The target is an SRPBCC domain-containing protein from Myxococcota.

Target sequence: MELRTEIEISAPPAAVWEVLTDFARYPEWNPFLVEVQGSPKVGGELRVAVSPPDSREYHLLATLVTYEPQRELRWRGKWGASFLLEGEHFFRLVAVDVDRTRVIHGEDFRGVLVRFLGRKLTLVARGFVFMNQALKRRVESGLRSSQGAASAAASP

Starting binder sequence: MSEREREVLARLSPDQRERFFRLKAKLKESYAKAKRGGEPFRLSSELRRELVSFLEDIRNSNDDDDFDFLYDVIDNATSVMQ

Computed backbone of the complex, before any changes:
Amino acid sequence: MELRTEIEISAPPAAVWEVLTDFARYPEWNPFLVEVQGSPKVGGELRVAVSPPDSREYHLLATLVTYEPQRELRWRGKWGASFLLEGEHFFRLVAVDVDRTRVIHGEDFRGVLVRFLGRKLTLVARGFVFMNQALKRRVESGLRSSQGAASAAASP
Amino acid sequence: MSEREREVLARLSPDQRERFFRLKAKLKESYAKAKRGGEPFRLSSELRRELVSFLEDIRNSNDDDDFDFLYDVIDNATSVMQ
Repeated sequence: MELRTEIEISAPPAAVWEVLTDFARYPEWNPFLVEVQGSPKVGGELRVAVSPPDSREYHLLATLVTYEPQRELRWRGKWGASFLLEGEHFFRLVAVDVDRTRVIHGEDFRGVLVRFLGRKLTLVARGFVFMNQALKRRVESGLRSSQGAASAAASP
Repeated sequence: MSEREREVLARLSPDQRERFFRLKAKLKESYAKAKRGGEPFRLSSELRRELVSFLEDIRNSNDDDDFDFLYDVIDNATSVMQ
């Protein structure tokens, strides 16, 4: 089963990719994936903290499955037993034009518990939408701590 | 066991409560056994059918909040997330 959302960001794919792959900064902007730690190497382990709306925070181990710069980021979440419920979380970047990127943000679910997701799927979808909107704001503002730090350094 | 778990379980029929505890115990045991053996966790056909039958019964006979709660408890029986 696939959950899929989209958002268009007024920025080139490189700018979107830079924010998406800067895992250390996720706690600054991401209301859904509140923390991601690990190496951006295929086969590498990621530790992911997920905060769905109206839910407790979940911690899981994931494996990076796809890392194609400016095109696709994908990881597979491991919940104790992959047979019950497993998810592959993904972002695909599609250049609409030079300064506009369509981000396809989704998850592929597998396992015996998938057919019973029901209302949980709605809450997860809301989480994706919140993250998409936050990603758009972060990228389009062009604001990084470096911009504020550069201005502060220029006016001592 | 949390107060919320007690309240949810109290809304189940005696048969449903018995099936819940049995299913949870079987899942925990199967997971622990696979972990000790260094093997991937696998559901037997019987355990899979029991799990699906229980969740279908609960979804049809209980409200969505109680169903979602029991779903999470069962999912956590095979996960060591704290």

All structures and effects on binding described here are computed predictions, not laboratory measurements.

## Step 1: Y71->H

With Y71->H, the variant is predicted to bind more weakly than the template, the best design so far. In helix 4, Y71 lies against target L113, F116 and K120 and hydrogen bonds to the L113 backbone. The variant has no reliable pose, but the smaller, more polar histidine probably suits this greasy patch less well.

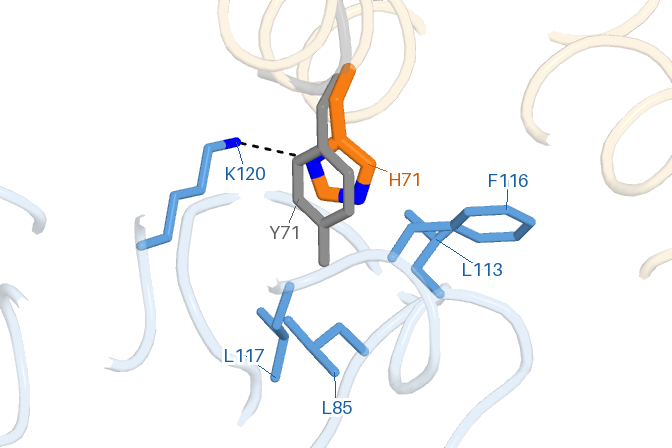
Y71->H beside target L85, L113, F116, L117 and K120, with the old side chain gray, the new one orange and target residues blue. These views use one predicted model apiece and draw its polar contacts as dashes; the text counts only contacts that most of the models share.

## Step 2: L43->M and R59->N

Predicted binding after L43->M and R59->N is worse than the template's. Loop residue L43 touches target F83, L84 and V112, while R59 in helix 3 meets target F116 and hydrogen bonds to the R115 backbone. The variant cannot be placed with confidence, and neither change can be blamed alone.

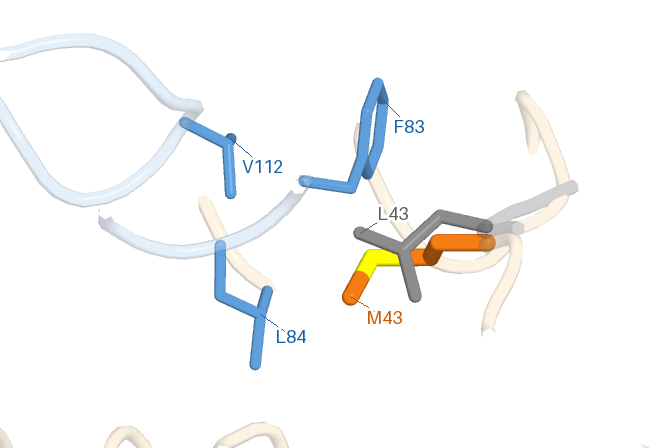
L43->M, laid onto the earlier design's pose, near target F83, L84 and V112.

## Step 3: R59->K

Under R59->K, the interface is expected to be about as strong as before. Lysine keeps the positive charge but loses arginine's hold on target R115 and F116, which suggests those contacts contribute little. The template stays.

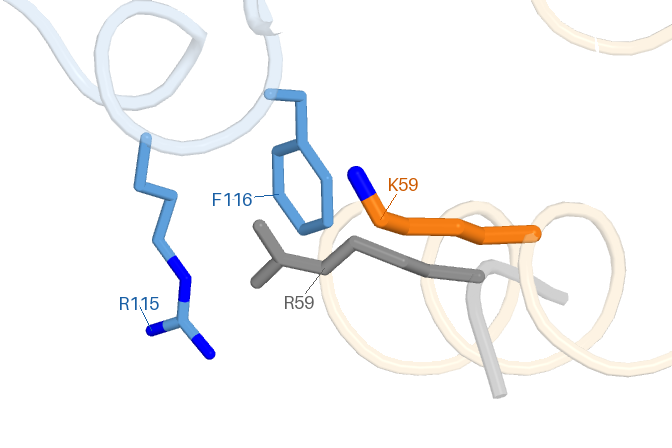
R59->K near target R115 and F116.

## Step 4: D75->T

The D75->T variant and the template are predicted to bind about equally. D75 in helix 4 touches target L113, whereas threonine finds no lasting partner. Binder D72 gains a hydrogen bond to target Y58 and Y71 loses its own to L113, perhaps an even trade. The change is dropped.

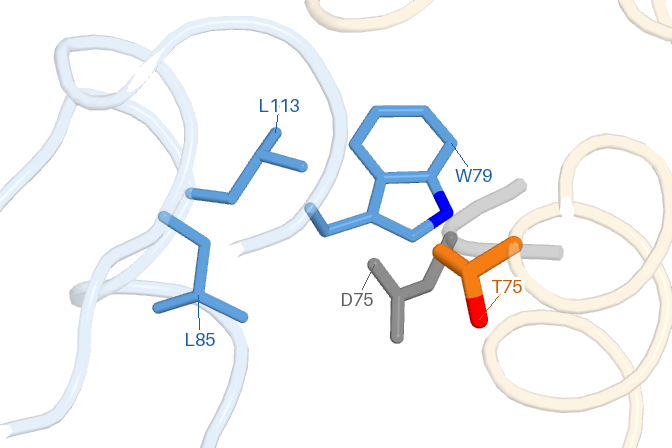
D75->T near target W79, L85 and L113.

## Step 5: V52->Y

Modelled binding after V52->Y is better than the template's. From helix 3, valine reaches only target F116. The longer tyrosine lies along V112, R115 and F116 and hydrogen bonds to the V112 backbone, so both its ring and its hydroxyl appear useful. Binder Y71 also gains target L117, and D72 bonds to target Y58. Y52 enters the template.

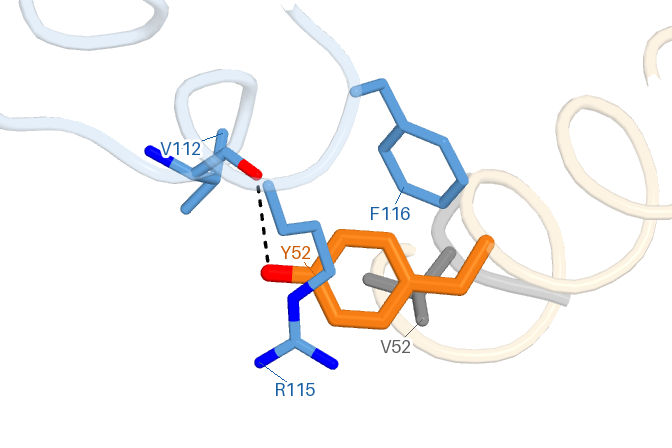
V52->Y beside target V112, R115 and F116.

## Step 6: E56->D, Y71->F and N76->E

Under E56->D, Y71->F and N76->E, the predicted interface becomes stronger. In helix 3, D56 keeps the contact with target F116 and forms a salt bridge to R115. F71 gives up the backbone hydrogen bond but stays against target L85, L113, F116 and K120. In helix 4, N76 only grazes the target around W79, while E76 pairs with target R56.

Matching acids to arginines plausibly helps, though the credit cannot be divided. All three changes carry forward.

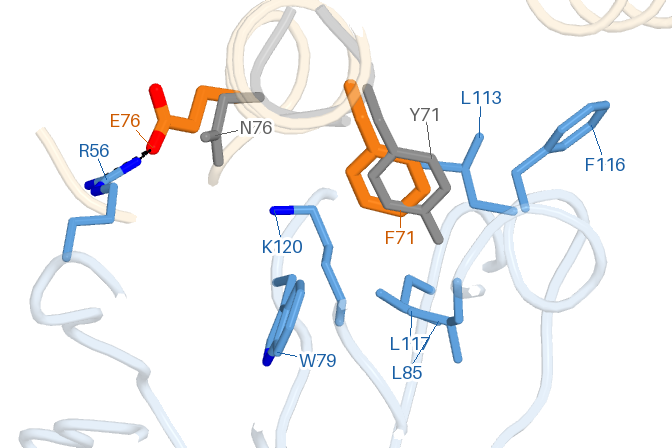
Y71->F and N76->E among target R56, W79, L85, L113, F116, L117 and K120.

## Step 7: D75->V

The D75->V variant is predicted to bind far more tightly than the template. Where aspartate touches target L113, valine rests against W79. Binder D72 and E76 also engage that tryptophan, and binder R42 reaches target F83.

The site seems to reward a nonpolar side chain: threonine, similar in shape but carrying a hydroxyl, brings no gain on the earlier template. V75 is kept.

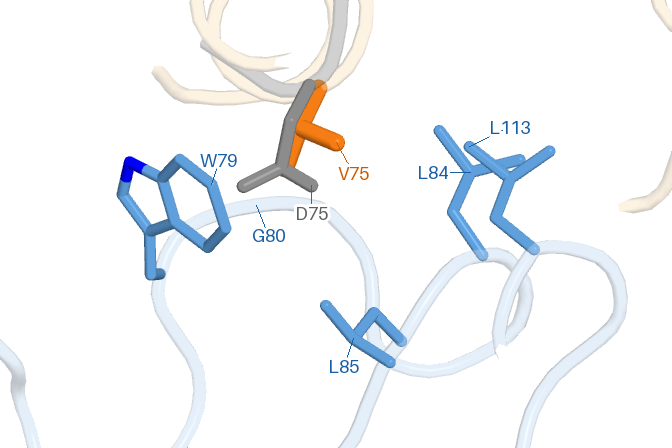
D75->V near target W79, G80, L84, L85 and L113.

## Step 8: E76->D

Computed binding after E76->D is worse than the template's. Aspartate preserves the salt bridge to target R56 and the hydrogen bond to W79, but no longer lies against the tryptophan. Binder loop residues F41, R42 and I43's predecessor-free neighbour contacts also weaken: F41 and L43 leave target L84, and R42 leaves F83. Glutamate's extra methylene probably matters alongside its charge, and E76 stays.

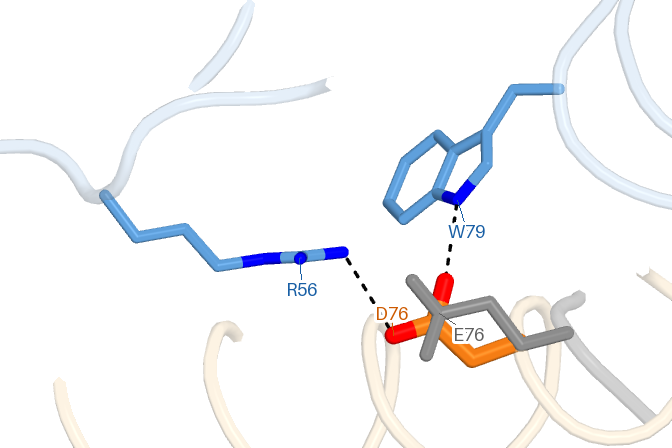
E76->D beside target R56 and W79.

## Step 9: S45->K

Under S45->K, the modelled interface is neither stronger nor weaker. Neither side chain at this helix 3 position makes steady contact with the target, and the template is unchanged.

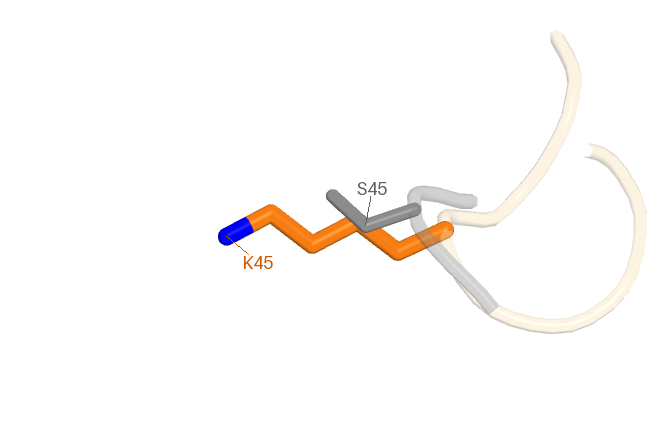
S45->K, with no target residue close enough to be drawn.

## Step 10: L55->T

The L55->T variant is predicted to bind far more weakly. Both residues touch target F116 from helix 3, but threonine offers less hydrophobic surface. Farther away, binder Y31, F41 and R42 lose contacts with target A81, L84 and F83, respectively. Leucine may help seat the whole binder, and it is retained.

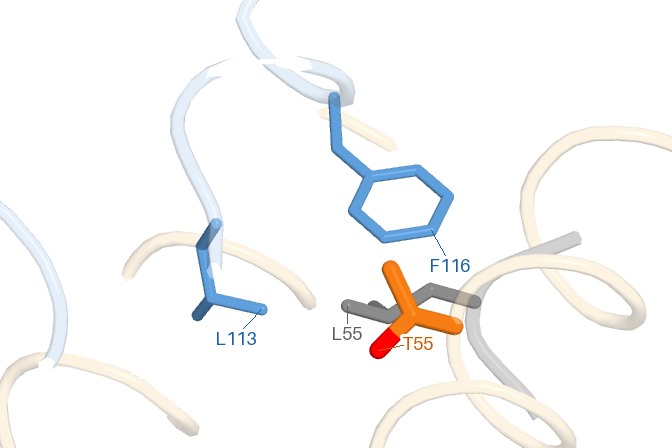
L55->T near target L113 and F116.

## Step 11: I74->W

Expected binding after I74->W is far worse than the template's. I74 in helix 4 just brushes target L84, and tryptophan adds only a glancing touch on L113. Binder Y31 and F41 come away from target A81, and F41 from L84, suggesting that the bulky ring disturbs their fit. I74 stays.

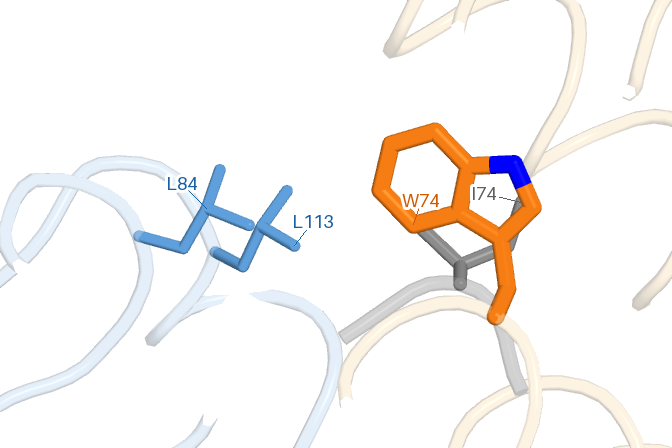
I74->W near target L84 and L113.

## Step 12: D65->F

Under D65->F, predicted interface strength is about the same. This helix 4 position trades a salt bridge with target R119 for contact with F116, and the pose shifts. Binder L51 gains target F83 and V112 while Y31 and F41 lose A81, so gains and losses may cancel. The template keeps D65.

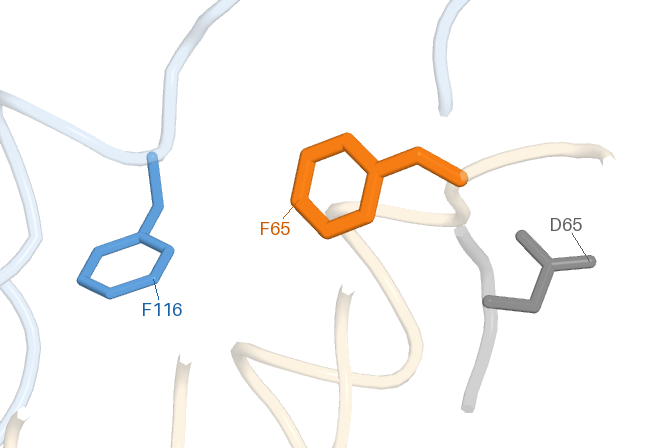
D65->F near target F116, with the old binder laid onto the new pose.

## Step 13: D64->S and V75->W

With D64->S and V75->W, the variant is predicted to bind far more weakly. In helix 4, D64 rests against target R119, and serine hydrogen bonds to it instead. W75 touches target G80 as well as W79, but binder F71 loses W79, Y31 loses A81 and F41 loses L84. Crowding by tryptophan is plausible, though it is not tested alone. Both changes are dropped.

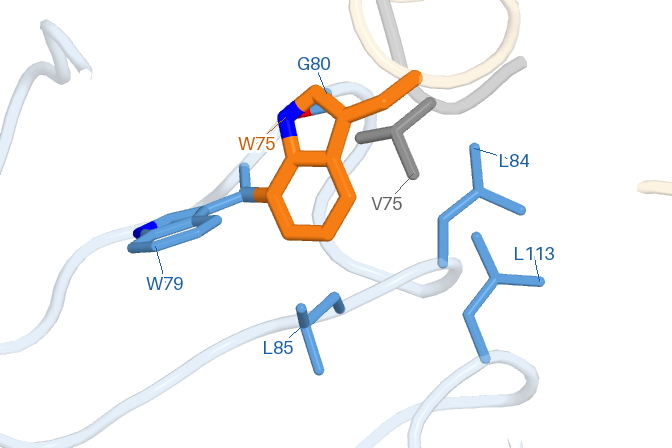
V75->W among target W79, G80, L84, L85 and L113.

## Step 14: L55->Y and Q82->Y

Modelled binding after L55->Y and Q82->Y is far worse than the template's. Y55 adds target L113 to leucine's contact with F116. At the binder's C-terminus, Q82 has no steady partner and Y82 only skims target H59. Binder F41 and R42 lose contacts along target A81, F83 and L84. The ring at 55 may fit poorly, but the effects are not separated, and neither change is kept.

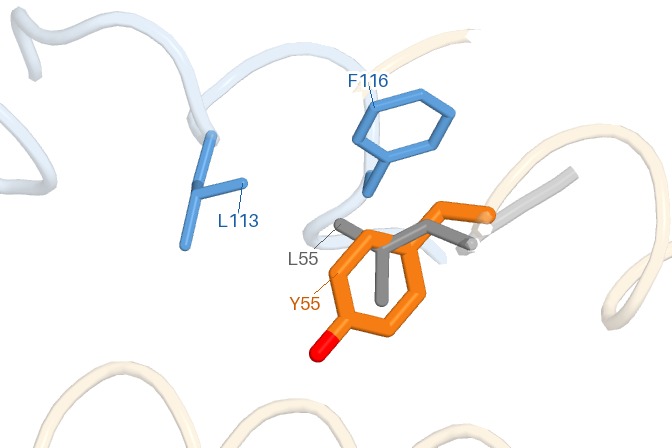
L55->Y near target L113 and F116.

## Step 15: L43->E

Under L43->E, the interface is predicted to weaken. Leucine covers target F83 and L84, whereas glutamate keeps only F83. Binder F41 also loses L84, and R42 loses F83. A charged group seems ill suited to this hydrophobic loop, so the template stands.

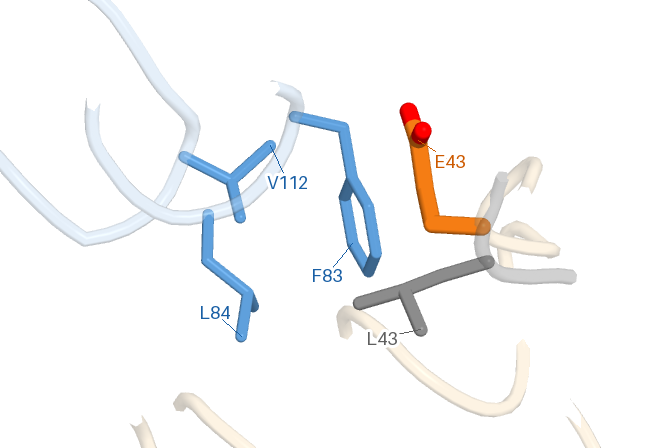
L43->E near target F83, L84 and V112.

## Step 16: Y31->G and L51->A

The variant with Y31->G and L51->A is expected to bind more weakly. Y31 in helix 2 touches target A81, and L51 in helix 3 touches L113; the small replacements hold neither. The backbone hydrogen bond between binder T78 and target A81 also goes. Lost packing is a likely cause, and glycine may loosen the helix, but each change's share is unknown. Both are dropped.

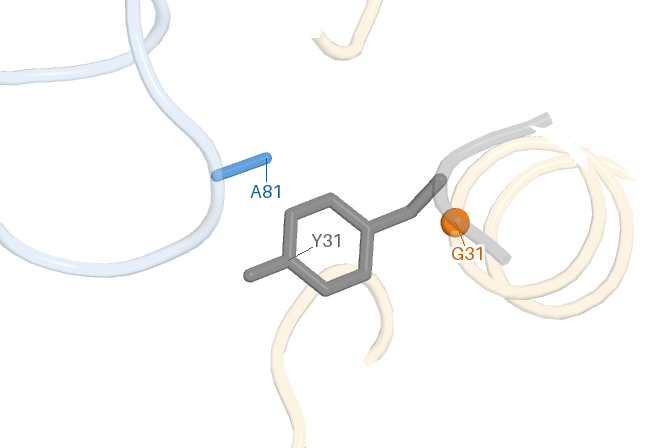
Y31->G near target A81.

## Step 17: F71->Y and D72->Y

Predicted binding after F71->Y and D72->Y is far worse than the template's. Y71 regains the hydrogen bond to the target L113 backbone but loses W79 and K120. D72 in helix 4 forms salt bridges with target R56 and K120 and a hydrogen bond to Y58, while Y72 merely leans on W79. Losing that polar network probably hurts, although neither change is isolated. The template stays.

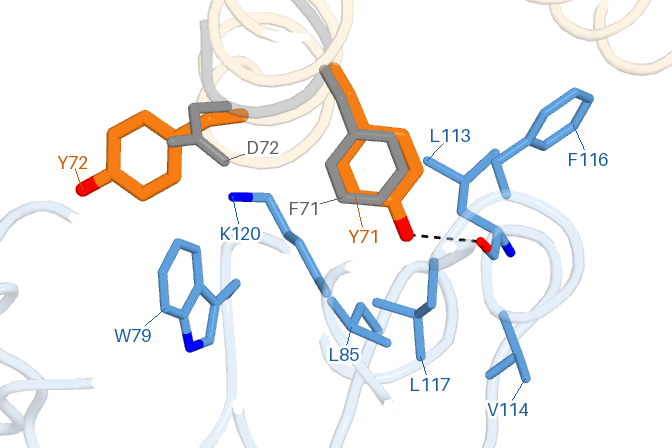
F71->Y and D72->Y among target W79, L85, L113, V114, F116, L117 and K120.

## Step 18: Y31->W and L43->I

Under Y31->W and L43->I, the computed interface becomes stronger. W31 keeps the contact with target A81, and I43 holds F83 but loses L84. These local contacts do not explain the gain. It may come from binder V80, which now meets target L61 and K78 and forms a backbone hydrogen bond with W79. Both changes are kept.

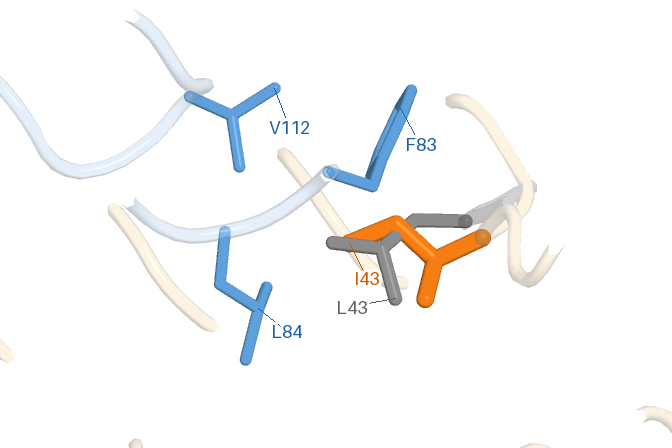
L43->I near target F83, L84 and V112.

## The final design

The step 18 variant is the best overall, with a confidently modelled interface and far better predicted binding than the start. It carries Y31->W, L43->I, V52->Y, E56->D, Y71->F, D75->V and N76->E.

Final binder sequence: MSEREREVLARLSPDQRERFFRLKAKLKESWAKAKRGGEPFRISSELRRELYSFLDDIRNSNDDDDFDFLFDVIVEATSVMQ

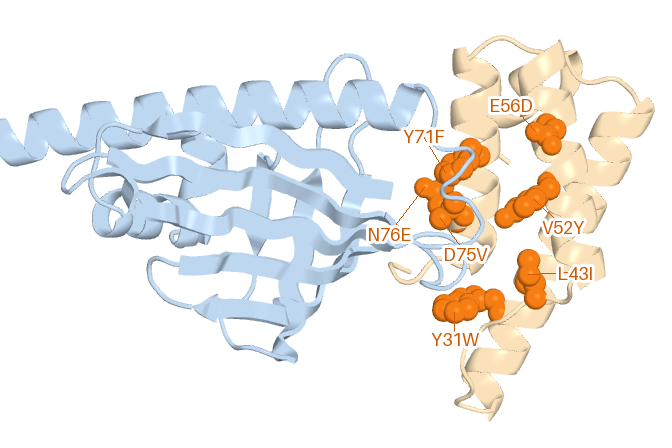
The final complex, with the target pale blue, the binder pale orange and side chains that differ from the start shown as orange spheres.

## What the target wants

The predictions favor a hydrophobic center on target W79, L113 and F116. On the binder, that means phenylalanine at 71, a compact nonpolar valine at 75, leucine at 55, and a tyrosine at 52 that also bonds to the target backbone. Beside it, they favor an aromatic at binder 31 and hydrophobic residues at 41 and 43 covering target A81, F83 and L84. Contacts with that loop recede in many of the weaker variants.

Around the edge, the predictions favor acids facing the target's basic residues: binder D56 to R115, D68 to R119, D72 to R56 and K120, and a full-length glutamate at 76 to R56 and W79. Binder positions 45, 59 and 65 each tolerate a substitution.

They disfavor histidine at binder 71, threonine at 55, glutamate at 43, aspartate at 76 and tryptophan at 74. Large rings at 55, 72 and 75, and small residues at 31 and 51, also look unfavorable, though these are seen only in paired changes.